The target is a DNA-cytosine methyltransferase from Pseudomonadota: MNEAARTLRRNQTDAERRLWHLLRDRRLDGWKFRRQHPVGPYVLDLYCADANMVIEIDGGQHDDDEHRKHDEKRTDYLASQGLKVMRFWNNEVMENTTGVLETIREALGPSPQPSPRERGEGEGRCT

The starting antibody Fv, numbered sequentially along its heavy (H:) and light (L:) chains, is: VH: EVQLLESGGGLVQPGGSLRLSCAASGFKIKDRAMAWVRQAPGKGLEWVSLLRPGKNKAYYADSVKGRFTISRDNSKNTLFLQMNRLRVEDTAVYFCVRAFGYKGMGFSLWGRGTLVTVSS VL: DIQMTQSPSTLSASVGDRVTMTCRASQTVSYYLAWYQQKPGKAPKLLIYQASFLHSGIPSRFSGSGSGTEFTLTISSLQPDDVATYYCQQNYGGPTFGLGTKVEIK

In silico complex, binder last:
């Protein structure tokens, strides 16, 4: 898995990179996203554990039957693992970044409570 | 206060035309996939048309293809449905809706609807 | 077109009852199924998406399950506010809706 994850990272698109830049470091309402996260036989583009959410960037503009069937098999597996899958076209991310983020925000729902460790809240208990 | 407000419904004769409007507030329609869904009196729901964000790619149900045109004016934050060559079976309440997500997730925001009656 | 068949067409139950209704697709729609609640004179409201995920703000007494061709919406403890017609909708192809299940209080 680690070898496959490293290889697939080299193939990530400009759209995935742009979206990661906007999601990393809890930039979207405090939600923690990870990139290139392995689950079973698949590696997920972007993943938020607290929301059970996967974000996938579809590189193709064509909606052919073979691509659709492959995406369906992947989505079915992820759904069986309790993960909701949001898919965006590559050009949607690049040309309508604000709309993609607002769509993700709607699906995330209310912001998570940040953990003290993850938020850097290390004042200690005696303050 | 995110909402959609339809207008432009009314009584029209078969073969006539109407243009429905849907004013959006609390978000920008250019950023979201928008659609029309209709409900004939005493019947279920029927998807009519969808407009993707960005390049304005439009999709239509077979029952309205060639007769209806979905469009938007981003400066007025308003979605439109131009309905031509209307038939009695087009009689319905027409709902303006915002899609939830871009693929496979349904319709999360609905307007109140506007009634279109096609009758002699 | 993918036809969606809902059953029962009408369902009567008492407050507090567990209520279950079904939706069947004429061919597989994978997990691409949504459930809506519609009250008379009002617009539908999204309850469930992707078969089992609760939309934001929907009470946890609502739940969905199923995949492929068979889907179920459950209300764990029926409340007076749940009197409505419930529609399923597939999103696998061009969207189509079921004809609805009307839920009433005895």
């Amino acid at each position: 898995m680690n070898e496959a994850a490293r290889t697939l990272r080299r193939n990530q698109t400009d759209a995935e990179r742009r979206l990661w830049h906007l999601l990393r470091d809890r930039r979207l309402d405090g939600w923690k996203f990870r990139r290139q996260h392995p689950v079973g036989p698949y590696v997920l583009d972007l993943y938020c554990a607290d929301a059970n959410m996967v974000i996938e960037i579809d590189g193709g503009q064509h909606d052919d039957d073979e691509h659709r069937k492959h995406d369906e098999k992947r989505t079915d597996y992820l759904a069986s693992q309790g993960l909701k899958v949001m898919r965006f076209w590559n050009n949607e991310v690049m040309e309508n970044t604000t709309g993609v983020l607002e769509t993700i925000r709607e699906a995330l729902g209310p912001s998570p409570q940040p953990s003290p460790r993850e938020r850097g809240e290390g004042e200690g208990r005696c303050t | 206060e995110v909402q959609l407000l339809e207008s432009g419904g009314g009584l029209v004769q078969p073969g006539g035309s109407l243009r429905l409007s849907c004013a959006a507030s609390g978000f920008k329609i250019k950023d979201r996939a928008m659609a029309w869904v209709r409900q004939a009196p005493g019947k279920g729901l029927e998807w009519v048309s969808l407009l993707r964000p960005g390049k304005n790619k439009a999709y239509y149900a077979d029952s309205v293809k060639g007769r209806f045109t979905i469009s938007r004016d981003n400066s007025k934050n308003t979605l439109f449905l131009q309905m031509n060559r209307l038939r009695v079976e087009d009689t319905a309440v027409y709902f303006c809706v915002r899609a939830f997500g871009y693929k496979g997730m349904g319709f999360s925001l609905w307007g109140r609807g506007t009634l279109v009656t096609v009758s002699s | 077109d993918i036809q969606m068949t809902q059953s029962p067409s009408t369902l009567s139950a008492s407050v507090g009852d567990r209520v279950t209704m079904t939706c069947r697709a004429s061919q597989t729609v994978s997990y691409y199924l949504a459930w809506y609640q519609q009250k008379p004179g009002k617009a539908p409201k999204l309850l469930i998406y992707q078969a089992s995920f609760l939309h934001s703000g929907i009470p946890s007494r609502f739940s969905g399950s199923g995949s492929g061709t068979e889907f179920t919406l459950t209300i764990s403890s029926l409340q007076p506010d749940d009197v409505a017609t419930y529609y399923c909708q597939q999103n696998y192809g061009g969207p189509t809706f079921g004809l609805g299940t009307k839920v009433e209080i005895k």

All structures and binding effects here are computed, not measured, and may be mistaken.

How does binding shift, if at all, on changing H:lysine 55 to arginine? This CDR-H2 lysine grazes the target's Asn91 (target residues carry no prefix). Predicted binding stays level, so the starting design remains the reference, the best so far on which each mutant is built. The arginine finds no lasting partner, suggesting a peripheral position.

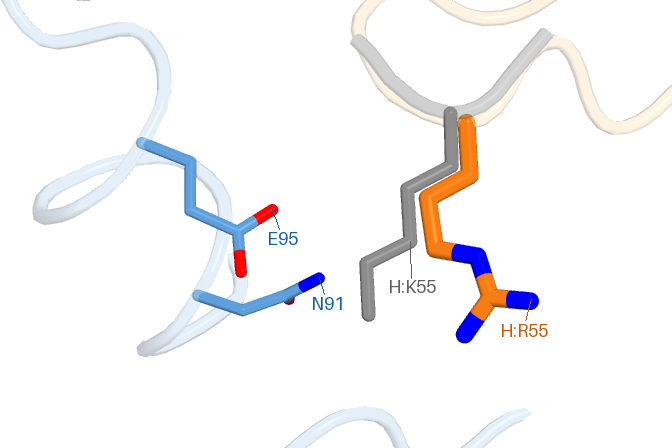
H:lysine 55 (gray) to arginine (orange), with target Asn91 and Glu95 in blue. These views use one predicted model apiece and draw its polar contacts as dashes; the description keeps to bonds found in a majority of the models.

In CDR-H3, H:Lys103 forms a salt bridge with Asp58 and rests against Arg87. Would changing H:lysine 103 to arginine leave binding unaffected? Yes, essentially, according to the prediction, and the reference stands. Arginine bridges Asp58 and Asp71 but leaves Arg87, perhaps an even trade.

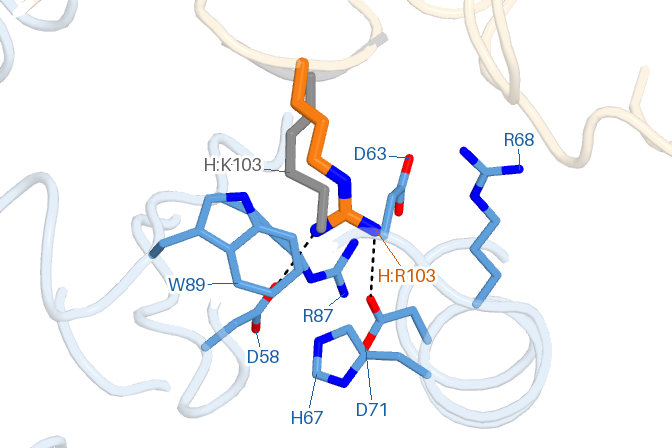
H:lysine 103 to arginine, with target Asp58, Asp71 and Arg87.

Would you expect changing H:glycine 54 to valine, at a CDR-H2 position with no stable contact, to help engage the target? Yes, it is predicted to help, and this mutant becomes the reference. Valine lies against Asn91, Glu92 and Glu95, while H:Pro53 gains contact with Asn96. The branched side chain probably fills space beside this target helix that glycine leaves empty.

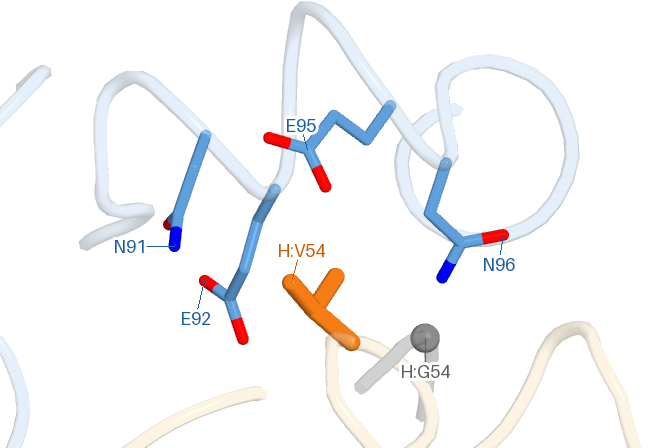
H:glycine 54 to valine, with target Asn91, Glu92, Glu95 and Asn96.

H:Arg32 in CDR-H1 forms a salt bridge with Glu106. Is H:arginine 32 to phenylalanine an upgrade or a downgrade? A predicted downgrade, so arginine stays. The ring touches Glu102, but a neutral side chain likely suits this acidic helix less well than a positive one.

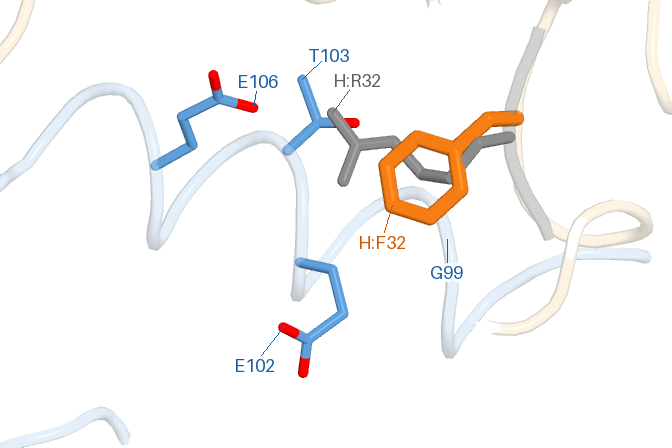
H:arginine 32 to phenylalanine, with target Glu102, Thr103 and Glu106.

L:Ser30 in CDR-L1 hydrogen-bonds to Asp76. If you change L:serine 30 to threonine, does binding go down? Yes, modelled binding drops, and serine is kept. Threonine leans on Glu72 without the Asp76 bond, possibly because its extra methyl group alters how the loop sits.

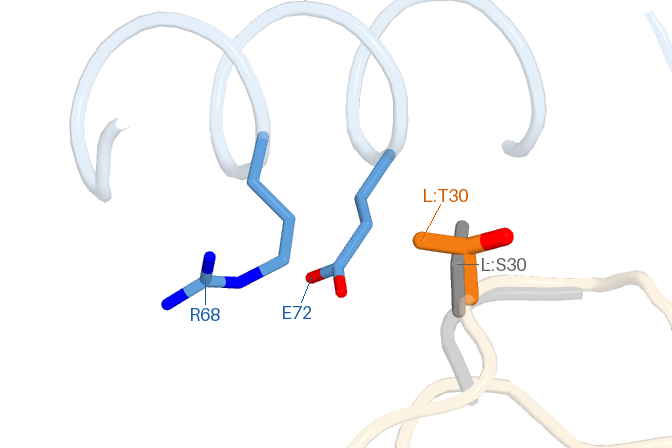
L:serine 30 to threonine, with target Arg68 and Glu72 and the earlier binder superimposed on the new pose.

How does binding respond to changing L:tyrosine 32 to histidine, where the CDR-L1 tyrosine hydrogen-bonds to Arg87? No real shift is predicted, and the reference is unchanged. Histidine makes no persistent contact, so that bond appears dispensable on its own.

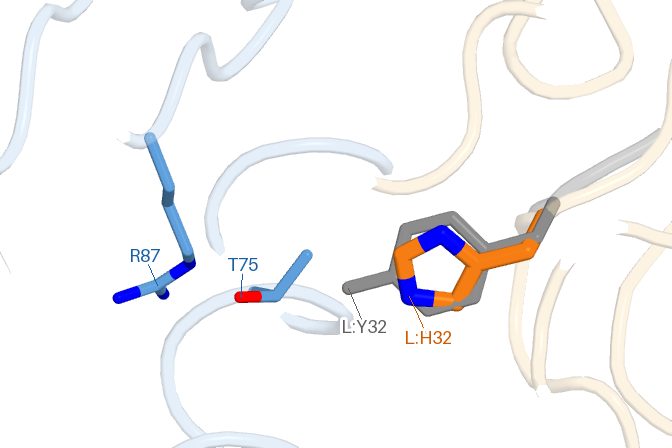
L:tyrosine 32 to histidine, with target Thr75 and Arg87.

H:Asp31 in CDR-H1 touches Thr98 and makes a backbone hydrogen bond to Asn96, while L:His55 in CDR-L2 hydrogen-bonds to Glu106. Is it true that H:aspartate 31 to tyrosine plus L:histidine 55 to tyrosine leaves binding unaffected? No, computed binding rises, and both replacements enter the reference. H:Tyr31 keeps the aspartate's contacts, and L:Tyr55 both bonds to Glu106 and packs against it. The added packing may help, as may removing a negative charge near Glu102, but neither replacement can be credited alone.

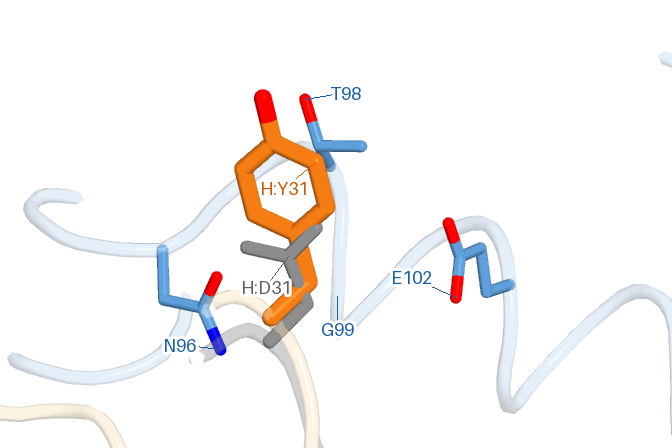
H:aspartate 31 to tyrosine, with target Asn96, Thr98 and Glu102.

L:Ser56 in CDR-L2 only brushes Glu106 and Gly109. Should L:serine 56 to threonine help engagement? No, predicted engagement seems unaffected, so serine remains. Threonine merely skims Gly109 and Pro110, probably too near the rim to matter.

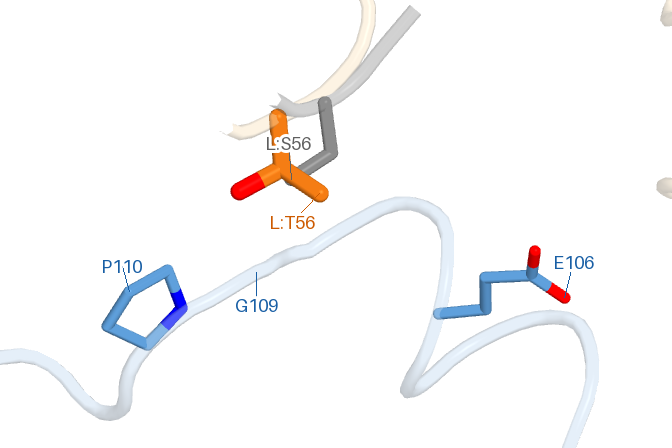
L:serine 56 to threonine, with target Glu106, Gly109 and Pro110.

Is H:arginine 52 to methionine an upgrade or a downgrade, given this CDR-H2 arginine's salt bridge with Glu92? Neither: it is modelled as a sideways move and is not adopted. Methionine hardly reaches Glu92, suggesting that the bridge brings little net benefit.

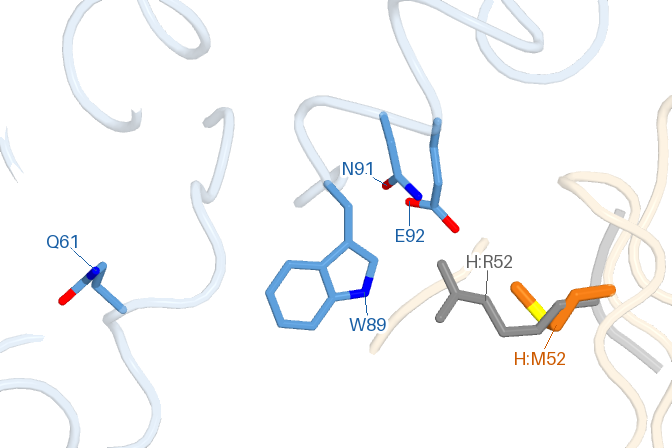
H:arginine 52 to methionine, with target Trp89, Asn91 and Glu92.

H:Tyr31 contacts Asn96 and Thr98, and L:Tyr55 bonds to and rests on Glu106. If you combine H:tyrosine 31 to arginine with L:tyrosine 55 to phenylalanine, does binding go down? Yes, it is predicted to drop, so both tyrosines stay. H:Arg31 keeps the old contacts, touches Gly99 and forms a salt bridge with Glu102, while H:Arg32 loses its own bridge there and bonds to Thr103. L:Phe55 still touches Glu106 but lacks the hydroxyl to bond with it. These losses may outweigh the gains, which also include L:Tyr32 bonding to Thr75 and L:Gln50 meeting Lys84.

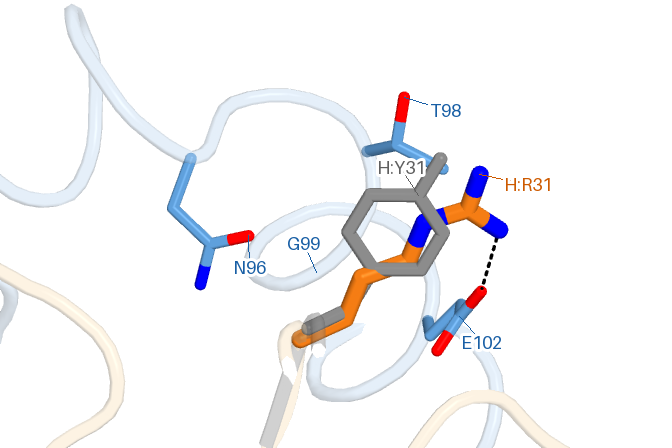
H:tyrosine 31 to arginine, with target Asn96, Thr98, Gly99 and Glu102.

H:Met105 in CDR-H3 lies against Met86. Which way, if any, does H:methionine 105 to alanine move binding? Computed binding stays about the same, and methionine is retained. Alanine loses touch with the target, while L:Tyr92 gains a hydrogen bond to Arg68. The Met86 contact may be minor, or the new bond may offset its loss.

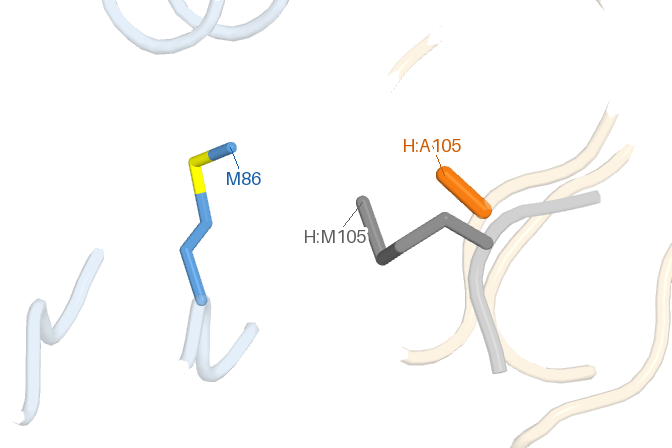
H:methionine 105 to alanine, with target Met86.

With H:Tyr31 still at Asn96 and Thr98 and L:Tyr55 at Glu106, would H:tyrosine 31 to threonine plus L:tyrosine 55 to phenylalanine leave binding unaffected? No, binding is expected to fall, and the reference holds. Threonine preserves the contacts and adds a hydrogen bond to Glu102, while phenylalanine again touches Glu106 without bonding. The missing L:Tyr55 hydroxyl is a plausible common cause, but both phenylalanine mutants also remove H:Tyr31, so the effects cannot be separated.

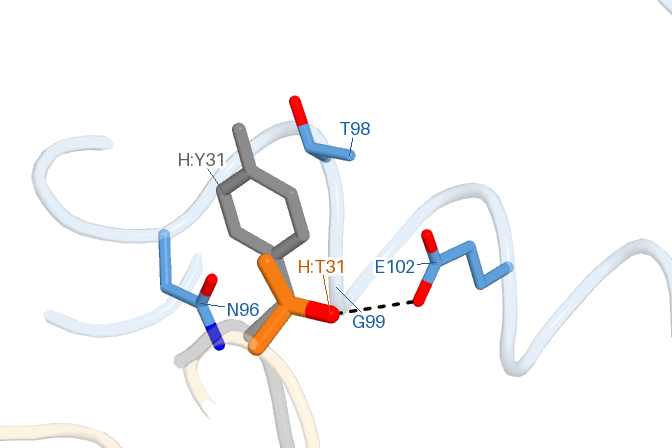
H:tyrosine 31 to threonine, with target Asn96, Thr98 and Glu102.

H:Phe100 in CDR-H3 sits against Glu106 and Ala107. Would you expect H:phenylalanine 100 to arginine to help? No, it is predicted to hinder engagement severely and is discarded. Arginine touches Glu106 and forms a salt bridge with it, and H:Tyr31 reaches Gly99. However, the Ala107 contact disappears, L:Tyr55 loses Glu106 entirely, and H:Arg32 loses its Glu102 bridge. The ring likely supports a network that another positive charge disrupts.

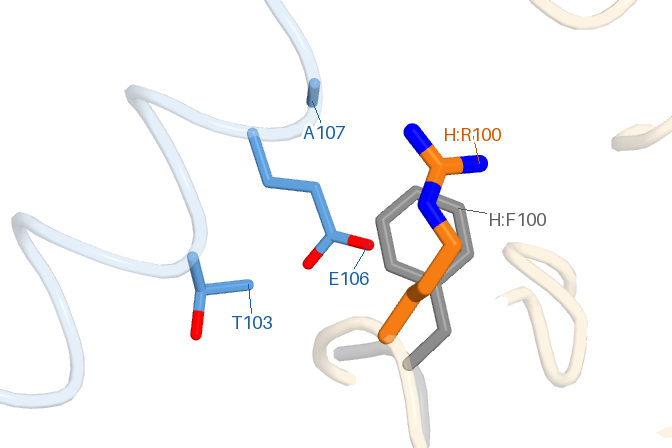
H:phenylalanine 100 to arginine, with target Thr103, Glu106 and Ala107.

L:Tyr92 in CDR-L3 touches and hydrogen-bonds to Glu72. Is L:tyrosine 92 to phenylalanine a step up or down? Neither, in the prediction, so tyrosine stays. Phenylalanine settles against Arg68, which may compensate for leaving Glu72.

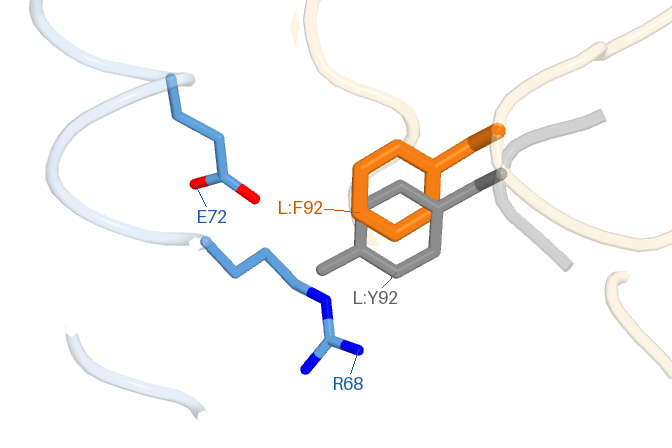
L:tyrosine 92 to phenylalanine, with target Arg68 and Glu72.

L:Tyr31 in CDR-L1 makes only glancing contact with Asp76. If you change L:tyrosine 31 to arginine, does binding go down? No, predicted binding goes up, making this mutant the reference. Arginine lies along Thr75, Asp76 and Ala79. Meanwhile L:Phe53 reaches Ala79, L:Ser67 hydrogen-bonds to Asp76, and L:Tyr92 to Arg68. No new salt bridge appears, so the flexible side chain's fit along this helix may matter more than charge pairing.

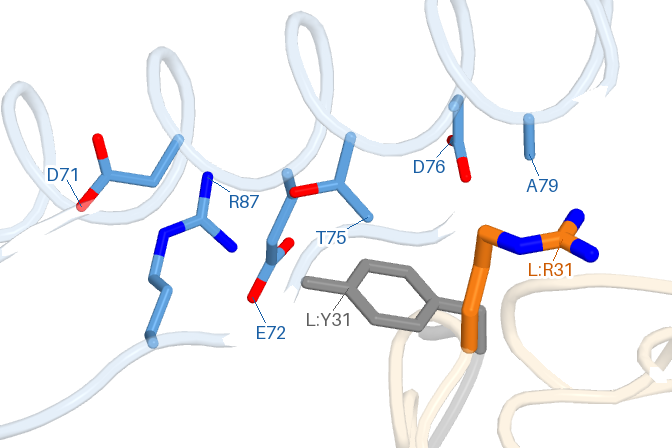
L:tyrosine 31 to arginine, with target Thr75, Asp76 and Ala79.

L:Gln50 in CDR-L2 hydrogen-bonds to the backbone of Val85. How does binding shift, if at all, with L:glutamine 50 to tryptophan? Modelled binding shifts downward, and glutamine is kept. Tryptophan touches Thr75, Ala79, Lys84 and Val85 but lacks the backbone bond, while L:Arg31 loses Asp76 and L:Phe53 loses Ala79. Its bulk probably crowds these neighbours.

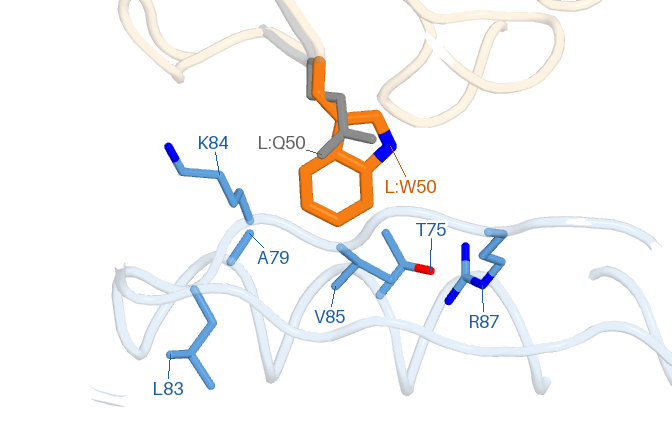
L:glutamine 50 to tryptophan, with target Thr75, Ala79, Lys84 and Val85.

L:Tyr32 hydrogen-bonds to Arg87, and framework residue L:Tyr49 bonds to and lies against Lys84. Is it true that L:tyrosine 32 to glutamine plus L:tyrosine 49 to lysine leaves binding unaffected? No, computed binding drops, and neither is kept. Glutamine has no stable partner, lysine sits near the equally positive Lys84, H:Met105 loses Met86, and L:Tyr92 loses its Arg68 bond. Since histidine is tolerated in place of L:Tyr32, repulsion at Lys84 seems the likelier cause, though no mutant isolates it.

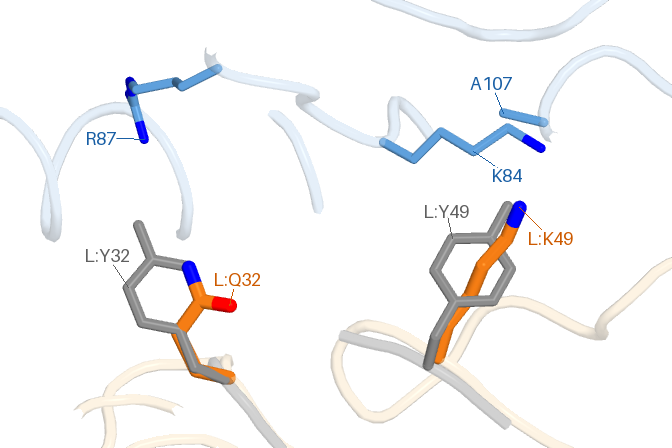
L:tyrosine 49 to lysine and L:tyrosine 32 to glutamine, with target Lys84 and Arg87.

The best design carries H:Tyr31, H:Val54, L:Arg31 and L:Tyr55, has a confidently modelled interface, and is predicted to bind far better than the start: VH: EVQLLESGGGLVQPGGSLRLSCAASGFKIKYRAMAWVRQAPGKGLEWVSLLRPVKNKAYYADSVKGRFTISRDNSKNTLFLQMNRLRVEDTAVYFCVRAFGYKGMGFSLWGRGTLVTVSS VL: DIQMTQSPSTLSASVGDRVTMTCRASQTVSRYLAWYQQKPGKAPKLLIYQASFLYSGIPSRFSGSGSGTEFTLTISSLQPDDVATYYCQQNYGGPTFGLGTKVEIK

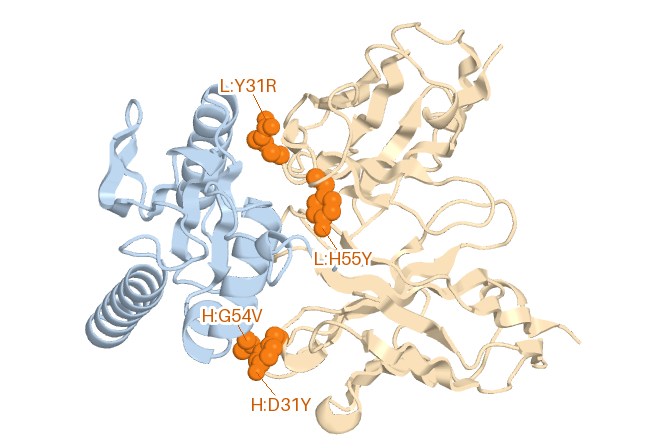
The final complex, with the target pale blue, the binder pale orange and the replaced side chains as orange spheres.

Against this target, the predictions favor surrounding the acidic Glu102 and Glu106 helix with positive charge at H:Arg32 and H:Arg98, a hydrophobic ring at H:Phe100, and the tyrosine pair H:Tyr31 and L:Tyr55. They also favor a compact nonpolar side chain at H:Val54 beside Glu92 and Glu95, and a long, flexible one at L:Arg31 along Thr75 to Ala79, next to a small L:Ser30. The Lys84 and Val85 strand appears to suit neutral hydrogen-bonding partners, L:Tyr49 and L:Gln50.

The predictions argue against trading the charge of H:Arg32 for a ring, adding bulk at L:Gln50, probably placing positive charge beside Lys84, and above all giving up H:Phe100 for another salt bridge. New contacts seem to pay when the surrounding ones survive.